Recognition of a bacterial DUF366 protein by a nanobody

The target was a bacterial protein containing a DUF366 domain, and the binder was a nanobody of 125 residues.

Target sequence: MRTLVSLEPRLDYVGIQLRPHFIRERFGLKGDAAVVFRGACRVEGTALVDLEDREAGAFIASNDMLHLMLERFEPDLPRMVMLQRLLADLVASRVRASVPEKAAVVRRDGDDVFVGDGKLTVSIATVSPVSGLIHLGVNVDDRDTPVTTAALDPLGIPVASFAQGLVDDLVHELDGIADAVSKVRPAHGGGDAG

Starting nanobody: EVQLVESGGGLVQPGGSLRLSCAASGFTIRNGILAWFRQAPGKEREGVSGIAVKSGITYYADSVKGRFTISSDNAKNTVYLQMNSLRPEDTAVYYCARAKGNLIRFSSDSDIAYWGKGTLVTVSS

Folding the sequences together gives this model.
């Protein structure tokens, strides 16, 4: 999987970026890819993919967020949902490593990551006709406003190193998965016919 | 101490206008998400409008889109709600609120850290 961390210039996420070929068209990465960019977030109305959010009339917004976009050219929604949760665990693991004094209150619940009562992330997994897609947003605050316990700046986590570390962790996991798939024999489930 | 103090409520005729103010103290609104909620008699509190102050991104409930405008003034540490074309169903206590973090869902009040005491708006002929 090809990756890029491109935190400047800022790019706001409004939901329309969750589509096939966005990463290729905007960032030039061909094939399976993940990119991290930084900007505000506003998702509402028809851009909401999650049906529960739509039913609830949710507005999702942030002043400052890391946005990880991932596209994999195999449209397999259950696999993308599993990958989404793996990615959330990678976020949680990196936060625990970066702020050991808060490790006991960092948790993943489904596709969400929390620090204490504060929600750190938003994410969605979906499919297009040609690919699986994930958006994961991680909150970033200015150091001047320690109002939330669930954002990178108030936790003292450097944003650029977090973004790079997250994509490195993701690539490491995906490479390991590919290796594991390539080195197993089918389980023997019964007698051979001959 | 963190405080949110609303003002500008009152009695107004249908079709009229009011401007609500929310003066914040004990924190700077500059990097926050602030919101207006309202509660009509006998109803659940509902989200009305919100603003991500740093980015300038705003949100409106469908029932108020095109009639209400939220804004902020960092120098005065204040958020405003301009309410135009008021209707009797807009009658409620209006609350200023500060989100726990930089993420809000208007479907509930679970993302709110601080509430103001509210200001009454009555729309009646």
């Amino acid at each position: 999987m090809r990756t890029l961390v491109s935190l400047e210039p800022r790019l706001d996420y409004v939901g329309i970026q969750l589509r096939p070929h966005f990463i290729r068209e905007r960032f030039g990465l061909k094939g399976d890819a993940a990119v991290v960019f930084r900007g505000a977030c506003r998702v509402e109305g028809t851009a909401l993919v999650d049906l529960e959010d739509r039913e609830a009339g949710a507005f999702i917004a942030s002043n400052d967020m890391l946005h990880l976009m991932l596209e994999r050219f195999e449209p397999d929604l259950p696999r993308m949902v599993m990958l989404q949760r793996l990615l959330a665990d990678l976020v949680a693991s990196r936060v625990r490593a970066s702020v050991p004094e808060k490790a006991a209150v960092v948790r993943r619940d489904g596709d969400d990551v929390f620090v204490g009562d504060g929600k750190l992330t938003v994410s969605i997994a979906t499919v297009s006709p040609v690919s699986g897609l994930i958006h994961l947003g991680v909150n970033v605050d200015d150091r001047d406003t320690p109002v939330t316990t669930a954002a990178l700046d108030p936790l003292g986590i450097p944003v650029a190193s977090f973004a790079q570390g997250l994509v490195d962790d993701l690539v490491h996991e995906l490479d390991g998965i590919a290796d594991a798939v390539s080195k197993v024999r089918p389980a023997h489930g019964g007698g051979d016919a001959g | 101490e963190v405080q949110l103090v609303e003002s500008g409520g009152g009695l107004v005729q249908p079709g009229g206008s009011l401007r609500l103010s929310c003066a914040a103290s004990g924190f700077t609104i500059r990097n926050g998400i602030l919101a207006w909620f309202r509660q009509a008699p006998g109803k659940e509190r509902e989200g009305v409008s919100g603003i991500a102050v740093k980015s300038g991104i705003t949100y409106y409930a469908d029932s108020v889109k095109g009639r209400f405008t939220i804004s902020s003034d960092n120098a005065k540490n204040t958020v405003y709600l301009q309410m135009n074309s008021l209707r009797p169903e807009d009658t409620a206590v209006y609350y200023c609120a500060r989100a726990k973090g930089n993420l809000i869902r208007f479907s509930s009040d679970s993302d709110i850290a601080y509430w103001g005491k509210g200001t009454l708006v009555t729309v009646s002929s």

The site centred on a target strand running from A58 to S62, with a helix bearing D53 and A56 at one end and the N63 loop at the other. An acidic loop, D141 to D144, lay nearby. Residues are numbered sequentially along each chain, without an antibody scheme. All structures and effects on binding were computed by modelling, and none was measured. Each mutant was compared with the parent sequence, meaning the best design up to that point.

(1) With L103→S, affinity was predicted to decrease. In the parent, this CDR3 leucine lay against target I60 and V122, whereas the mutant could not be placed reliably. A small polar side chain probably left that hydrophobic patch poorly covered.

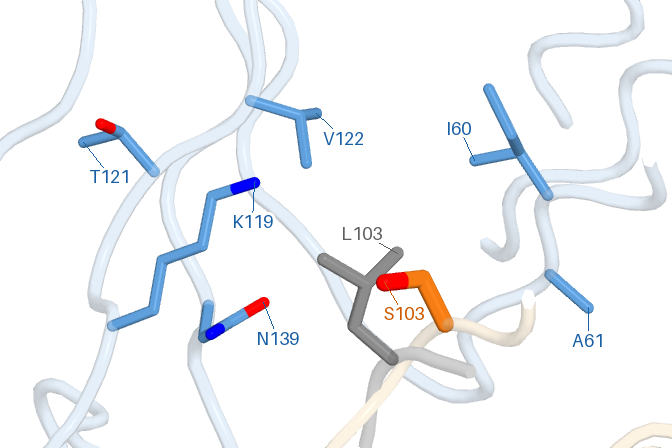
L103→S near target I60 and V122, with the old side chain gray, the new one orange and target residues blue, as in all the close-ups. Each close-up shows one of several predicted models, with close polar atoms joined by dashes; the description keeps to bonds found in a majority of the models.

(2) The predicted outcome for Y59→I, in CDR2, was neither gain nor loss. The tyrosine had rested on target F59, and isoleucine kept that contact while also reaching R42 and E44. Binder K65 gained a salt bridge to target E44 as binder K54 lost one to D64. An aromatic ring appeared dispensable here, and the parent was retained.

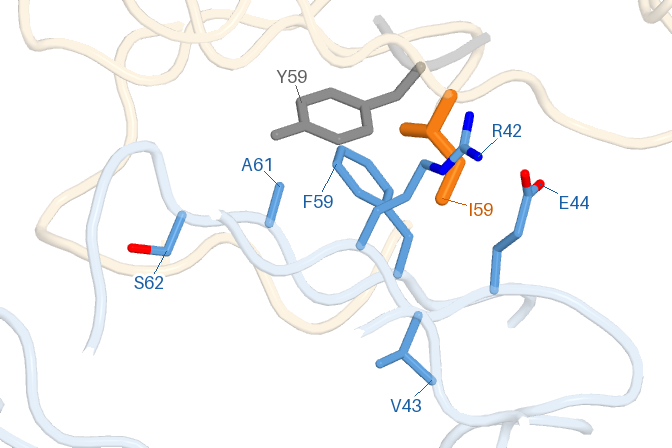
Y59→I beside target R42, E44 and F59.

(3) Following T28→S + G32→A + S55→N, the complex showed impaired binding in the model, and its geometry was uncertain. Binder T28 had made no steady contact, but G32 in CDR1 and S55 in CDR2 had both hydrogen-bonded to target N63. Larger residues may have crowded that asparagine, although the mutations were not tested separately.

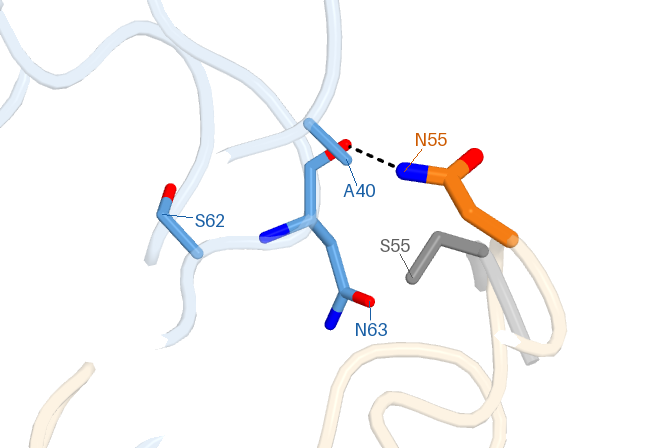
S55→N near target S62 and N63.

(4) For A52→L, in CDR2, the prediction was weaker binding than the parent's. The alanine had only grazed target N63, and the leucine mutant yielded no dependable pose. The interface, as then arranged, may not have accommodated the extra bulk.

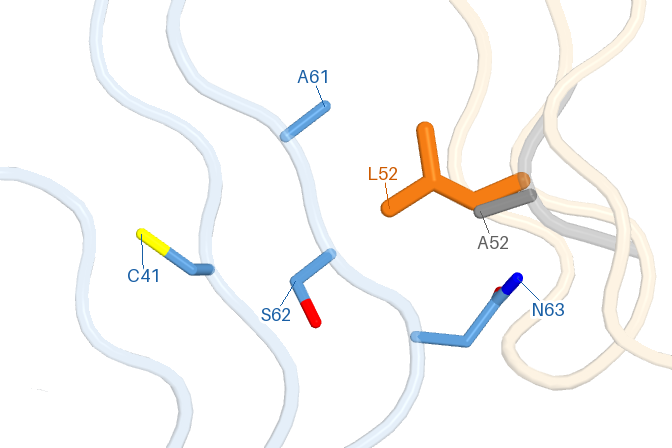
A52→L facing target A61, S62 and N63.

(5) With N102→P + L103→I + S107→K, all in CDR3, affinity was expected to increase, and this mutant became the parent. Binder N102 had made a backbone hydrogen bond with target S62; proline instead paired backbone to backbone with A61 and lay against M65, K119 and V122. Binder I103 kept the contact with target I60 and exchanged V122 for A58 and K119. Where binder S107 had simply rested on target A56, lysine also hydrogen-bonded to the backbones of E55 and A56.

Elsewhere, binder R30 gained a salt bridge to target D144, while the G32 bond to target N63 and the K54 bridge to D64 were lost. Proline restricts the backbone and isoleucine favors extended conformations, so the loop may have fitted the target strand better, but no single mutation could be credited.

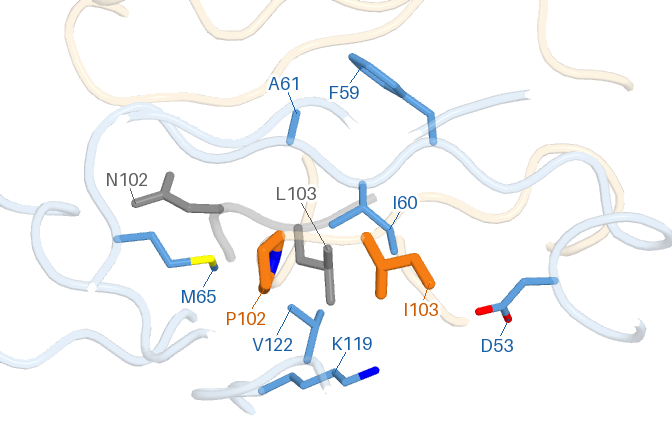
N102→P and L103→I near target I60, A61, M65, K119 and V122, with the old binder superimposed on the new pose.

(6) The computed outcome for A52→L, now made in this parent, was a large gain, and the mutation was carried forward. Alanine had just brushed target A61 and N63, whereas leucine fitted against A61, S62 and N63. Binder I33 and Y59 also gained contacts with target F59 and A61, respectively. Since the same mutation had been unfavorable in mutant 4, the altered CDR3 had probably positioned the nanobody so that leucine could fill a gap.

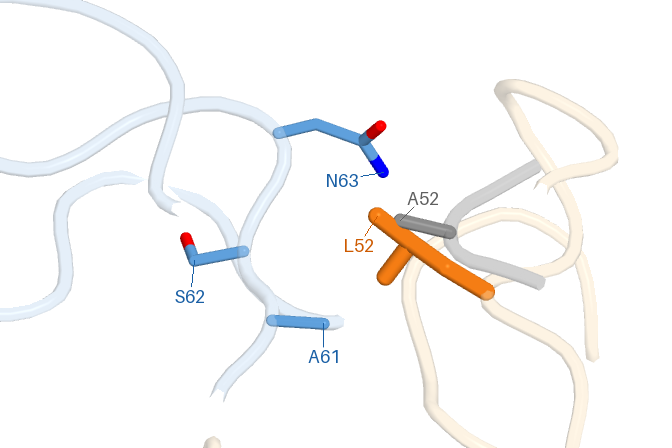
A52→L alongside target A61, S62 and N63.

(7) Following N31→K + L52→N + R98→Q, modelled binding was severely impaired, and no trustworthy arrangement emerged. Binder N31 had lain against target D142, R143 and D144, L52 had covered A61 to N63, and R98 in CDR3 had only skimmed T149. Replacing the leucine with a polar amide was a plausible cause, but the other mutations may have contributed.

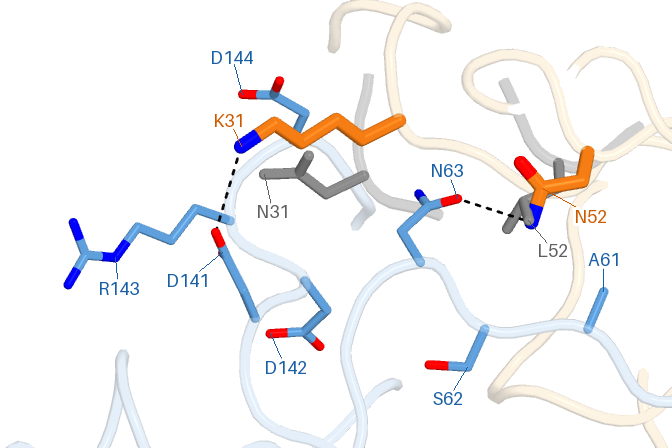
N31→K and L52→N near target A61 to N63 and D141 to D144.

(8) For P102→K, the prediction was much weaker binding. Proline had paired with the backbone of target A61 and nestled against M65 and V122; with lysine, the nanobody's position was in doubt. A long, flexible, charged residue presumably suited neither the loop's shape nor this nonpolar surface.

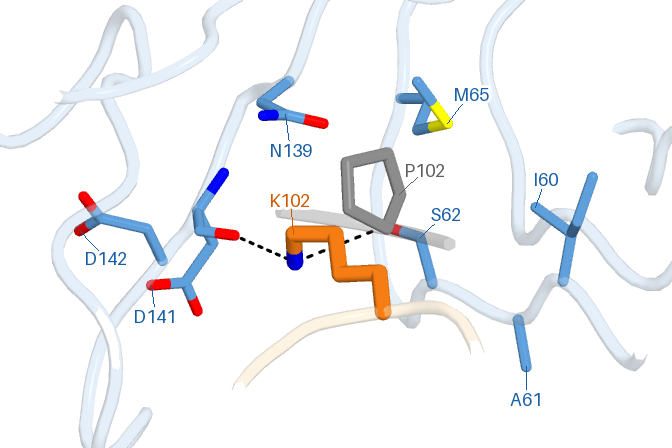
P102→K near target A61, S62 and M65.

(9) With F106→L, in CDR3, predicted affinity stayed about the same, and the parent was kept. Leucine gave up the ring's contact with target F59, but preserved the backbone bond to A56 and added one to G57. Binder I57 took up contact with target F59 as I33 lost it. These exchanges may have offset one another.

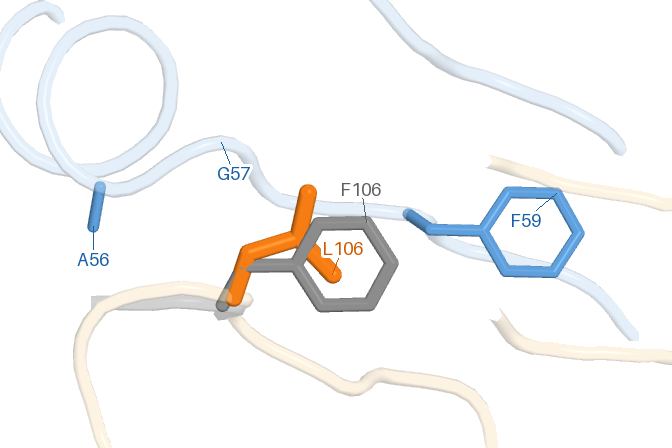
F106→L beside target A56, G57 and F59.

(10) The modelled outcome for P102→Q was a large loss. Glutamine kept the backbone bond to target A61, but traded M65 and V122 for contact with S62 and a hydrogen bond to N139. The nanobody shifted, and binder K100 and I103 lost their hold on target K119. Together with mutant 8, this suggested that proline's compact, rigid ring mattered more than an added polar bond.

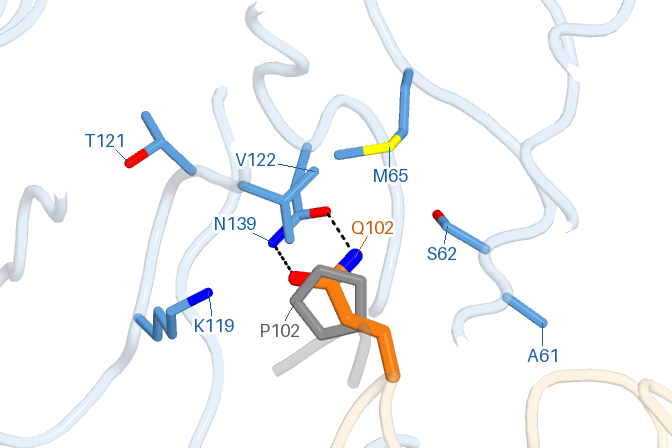
P102→Q among target A61, S62, M65, V122 and N139.

(11) Following R30→V, in CDR1, the complex was predicted to bind less well. In this parent the arginine had only a marginal contact with target D144; valine merely grazed N63, and binder P102 lost contact with V122. These small differences did not clearly explain the result, though a positive charge near the acidic loop may have been useful.

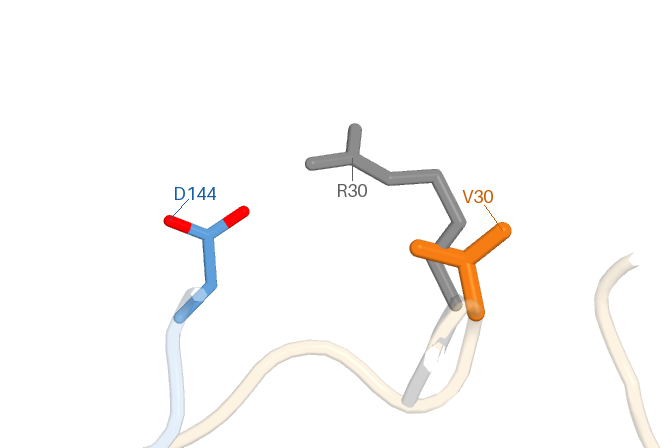
R30→V near target D144.

(12) For I33→L, also in CDR1, the prediction was improved binding, and the mutant became the parent. Both isomers lay on target F59 and A61, so the direct contacts offered no explanation. Elsewhere, binder R98 gained a salt bridge to target D142 and F106 a backbone bond to G57, while N31 lost contact with R143. The different branching may have let neighboring loops settle more favorably.

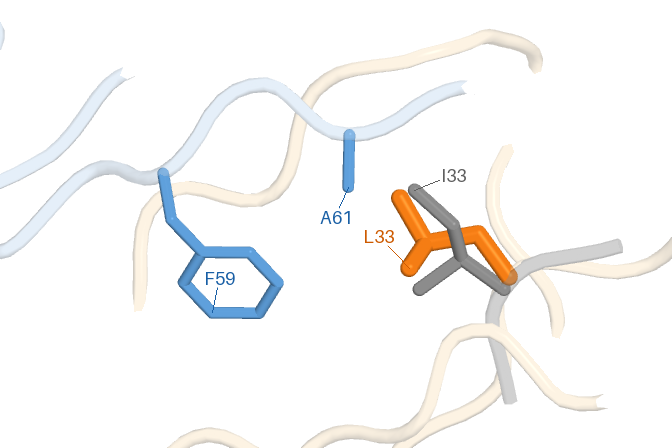
I33→L against target F59 and A61.

(13) With T28→W + R30→K + Y114→L, affinity was expected to fall steeply. Binder T28 had by now come to rest on target D144 and pair with its backbone, whereas tryptophan made only glancing contact. Binder positions 30 and 114 remained peripheral, near target D144 and V147. Binder Y59 and I104 also lost their packing on target A61 and F59, respectively. The bulky indole may have disturbed the fit, but its effect was not isolated.

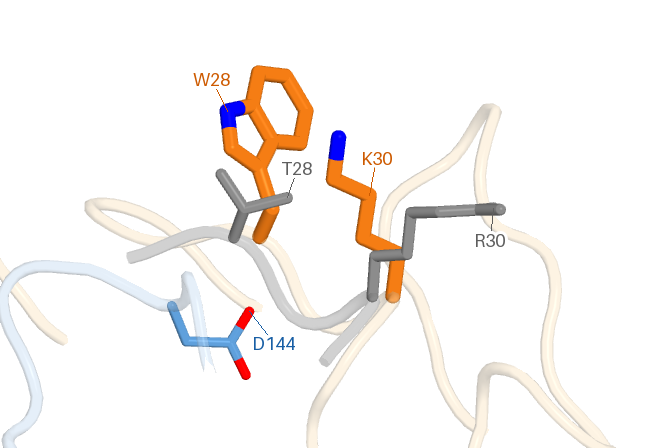
T28→W and R30→K near target D144.

(14) The predicted outcome for L52→W + Y59→K + F106→L was a large loss. Tryptophan kept the leucine's partners and also reached target R42. Lysine stayed on target F59 but exchanged E44 and A61 for G57, while binder L106 lost the contact with F59 and the backbone bond to G57. Because F106→L alone had been neutral in an earlier parent, excess bulk at 52 or charge at 59 seemed likelier causes.

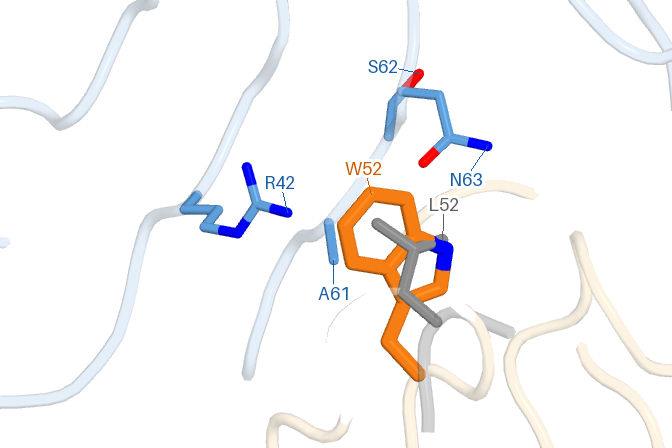
L52→W beside target R42, A61, S62 and N63.

(15) Following F106→I, computed binding was impaired. Isoleucine preserved the backbone bonds to target A56 and G57, but its side chain lay on G57 instead of F59. Binder Y59 and I104 lost their packing on target A61 and F59, respectively. Leucine had given up the same ring contact without evident cost, so branching next to the backbone may have been the difficulty, although the parents differed.

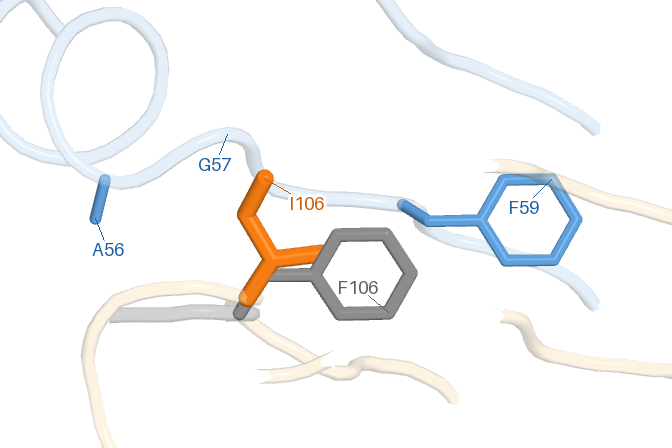
F106→I near target A56, G57 and F59.

The best design was mutant 12, which carried I33→L + A52→L + N102→P + L103→I + S107→K. It was predicted to bind far better than the starting nanobody, and its interface was modelled with confidence.

Final nanobody: EVQLVESGGGLVQPGGSLRLSCAASGFTIRNGLLAWFRQAPGKEREGVSGILVKSGITYYADSVKGRFTISSDNAKNTVYLQMNSLRPEDTAVYYCARAKGPIIRFKSDSDIAYWGKGTLVTVSS

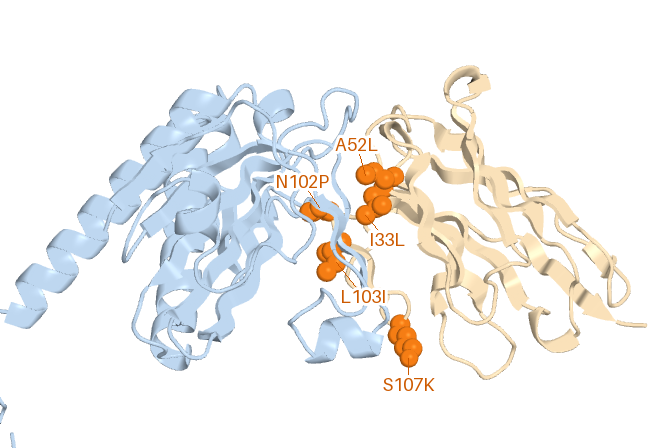
The whole final complex, with the target pale blue, the binder pale orange and side chains that differ from the start shown as orange spheres.

Overall, the predictions favored a CDR3 that paired with the target's backbone, through binder K100 to target K119, P102 to A61, I104 to F59, F106 to A56 and G57, and K107 to E55 and A56. They preferred proline at binder position 102, a branched hydrophobic residue at 103 against target I60, and phenylalanine or leucine at 106. Leucine suited position 33, over target F59 and A61, and suited position 52, over A61 to N63, once CDR3 had been altered. Around this core, the favored design kept binder S55 bonded to target N63 and T28 to D144, with R105, K54 and R98 forming salt bridges to target D53, D141 and D142.

The predictions disfavored long polar residues at binder position 102, serine at 103, isoleucine at 106 and valine in place of R30. Tryptophan at 28 or 52, asparagine at 52 or 55, and lysine at 31 or 59 were also suspect, but were seen only in combination with other mutations.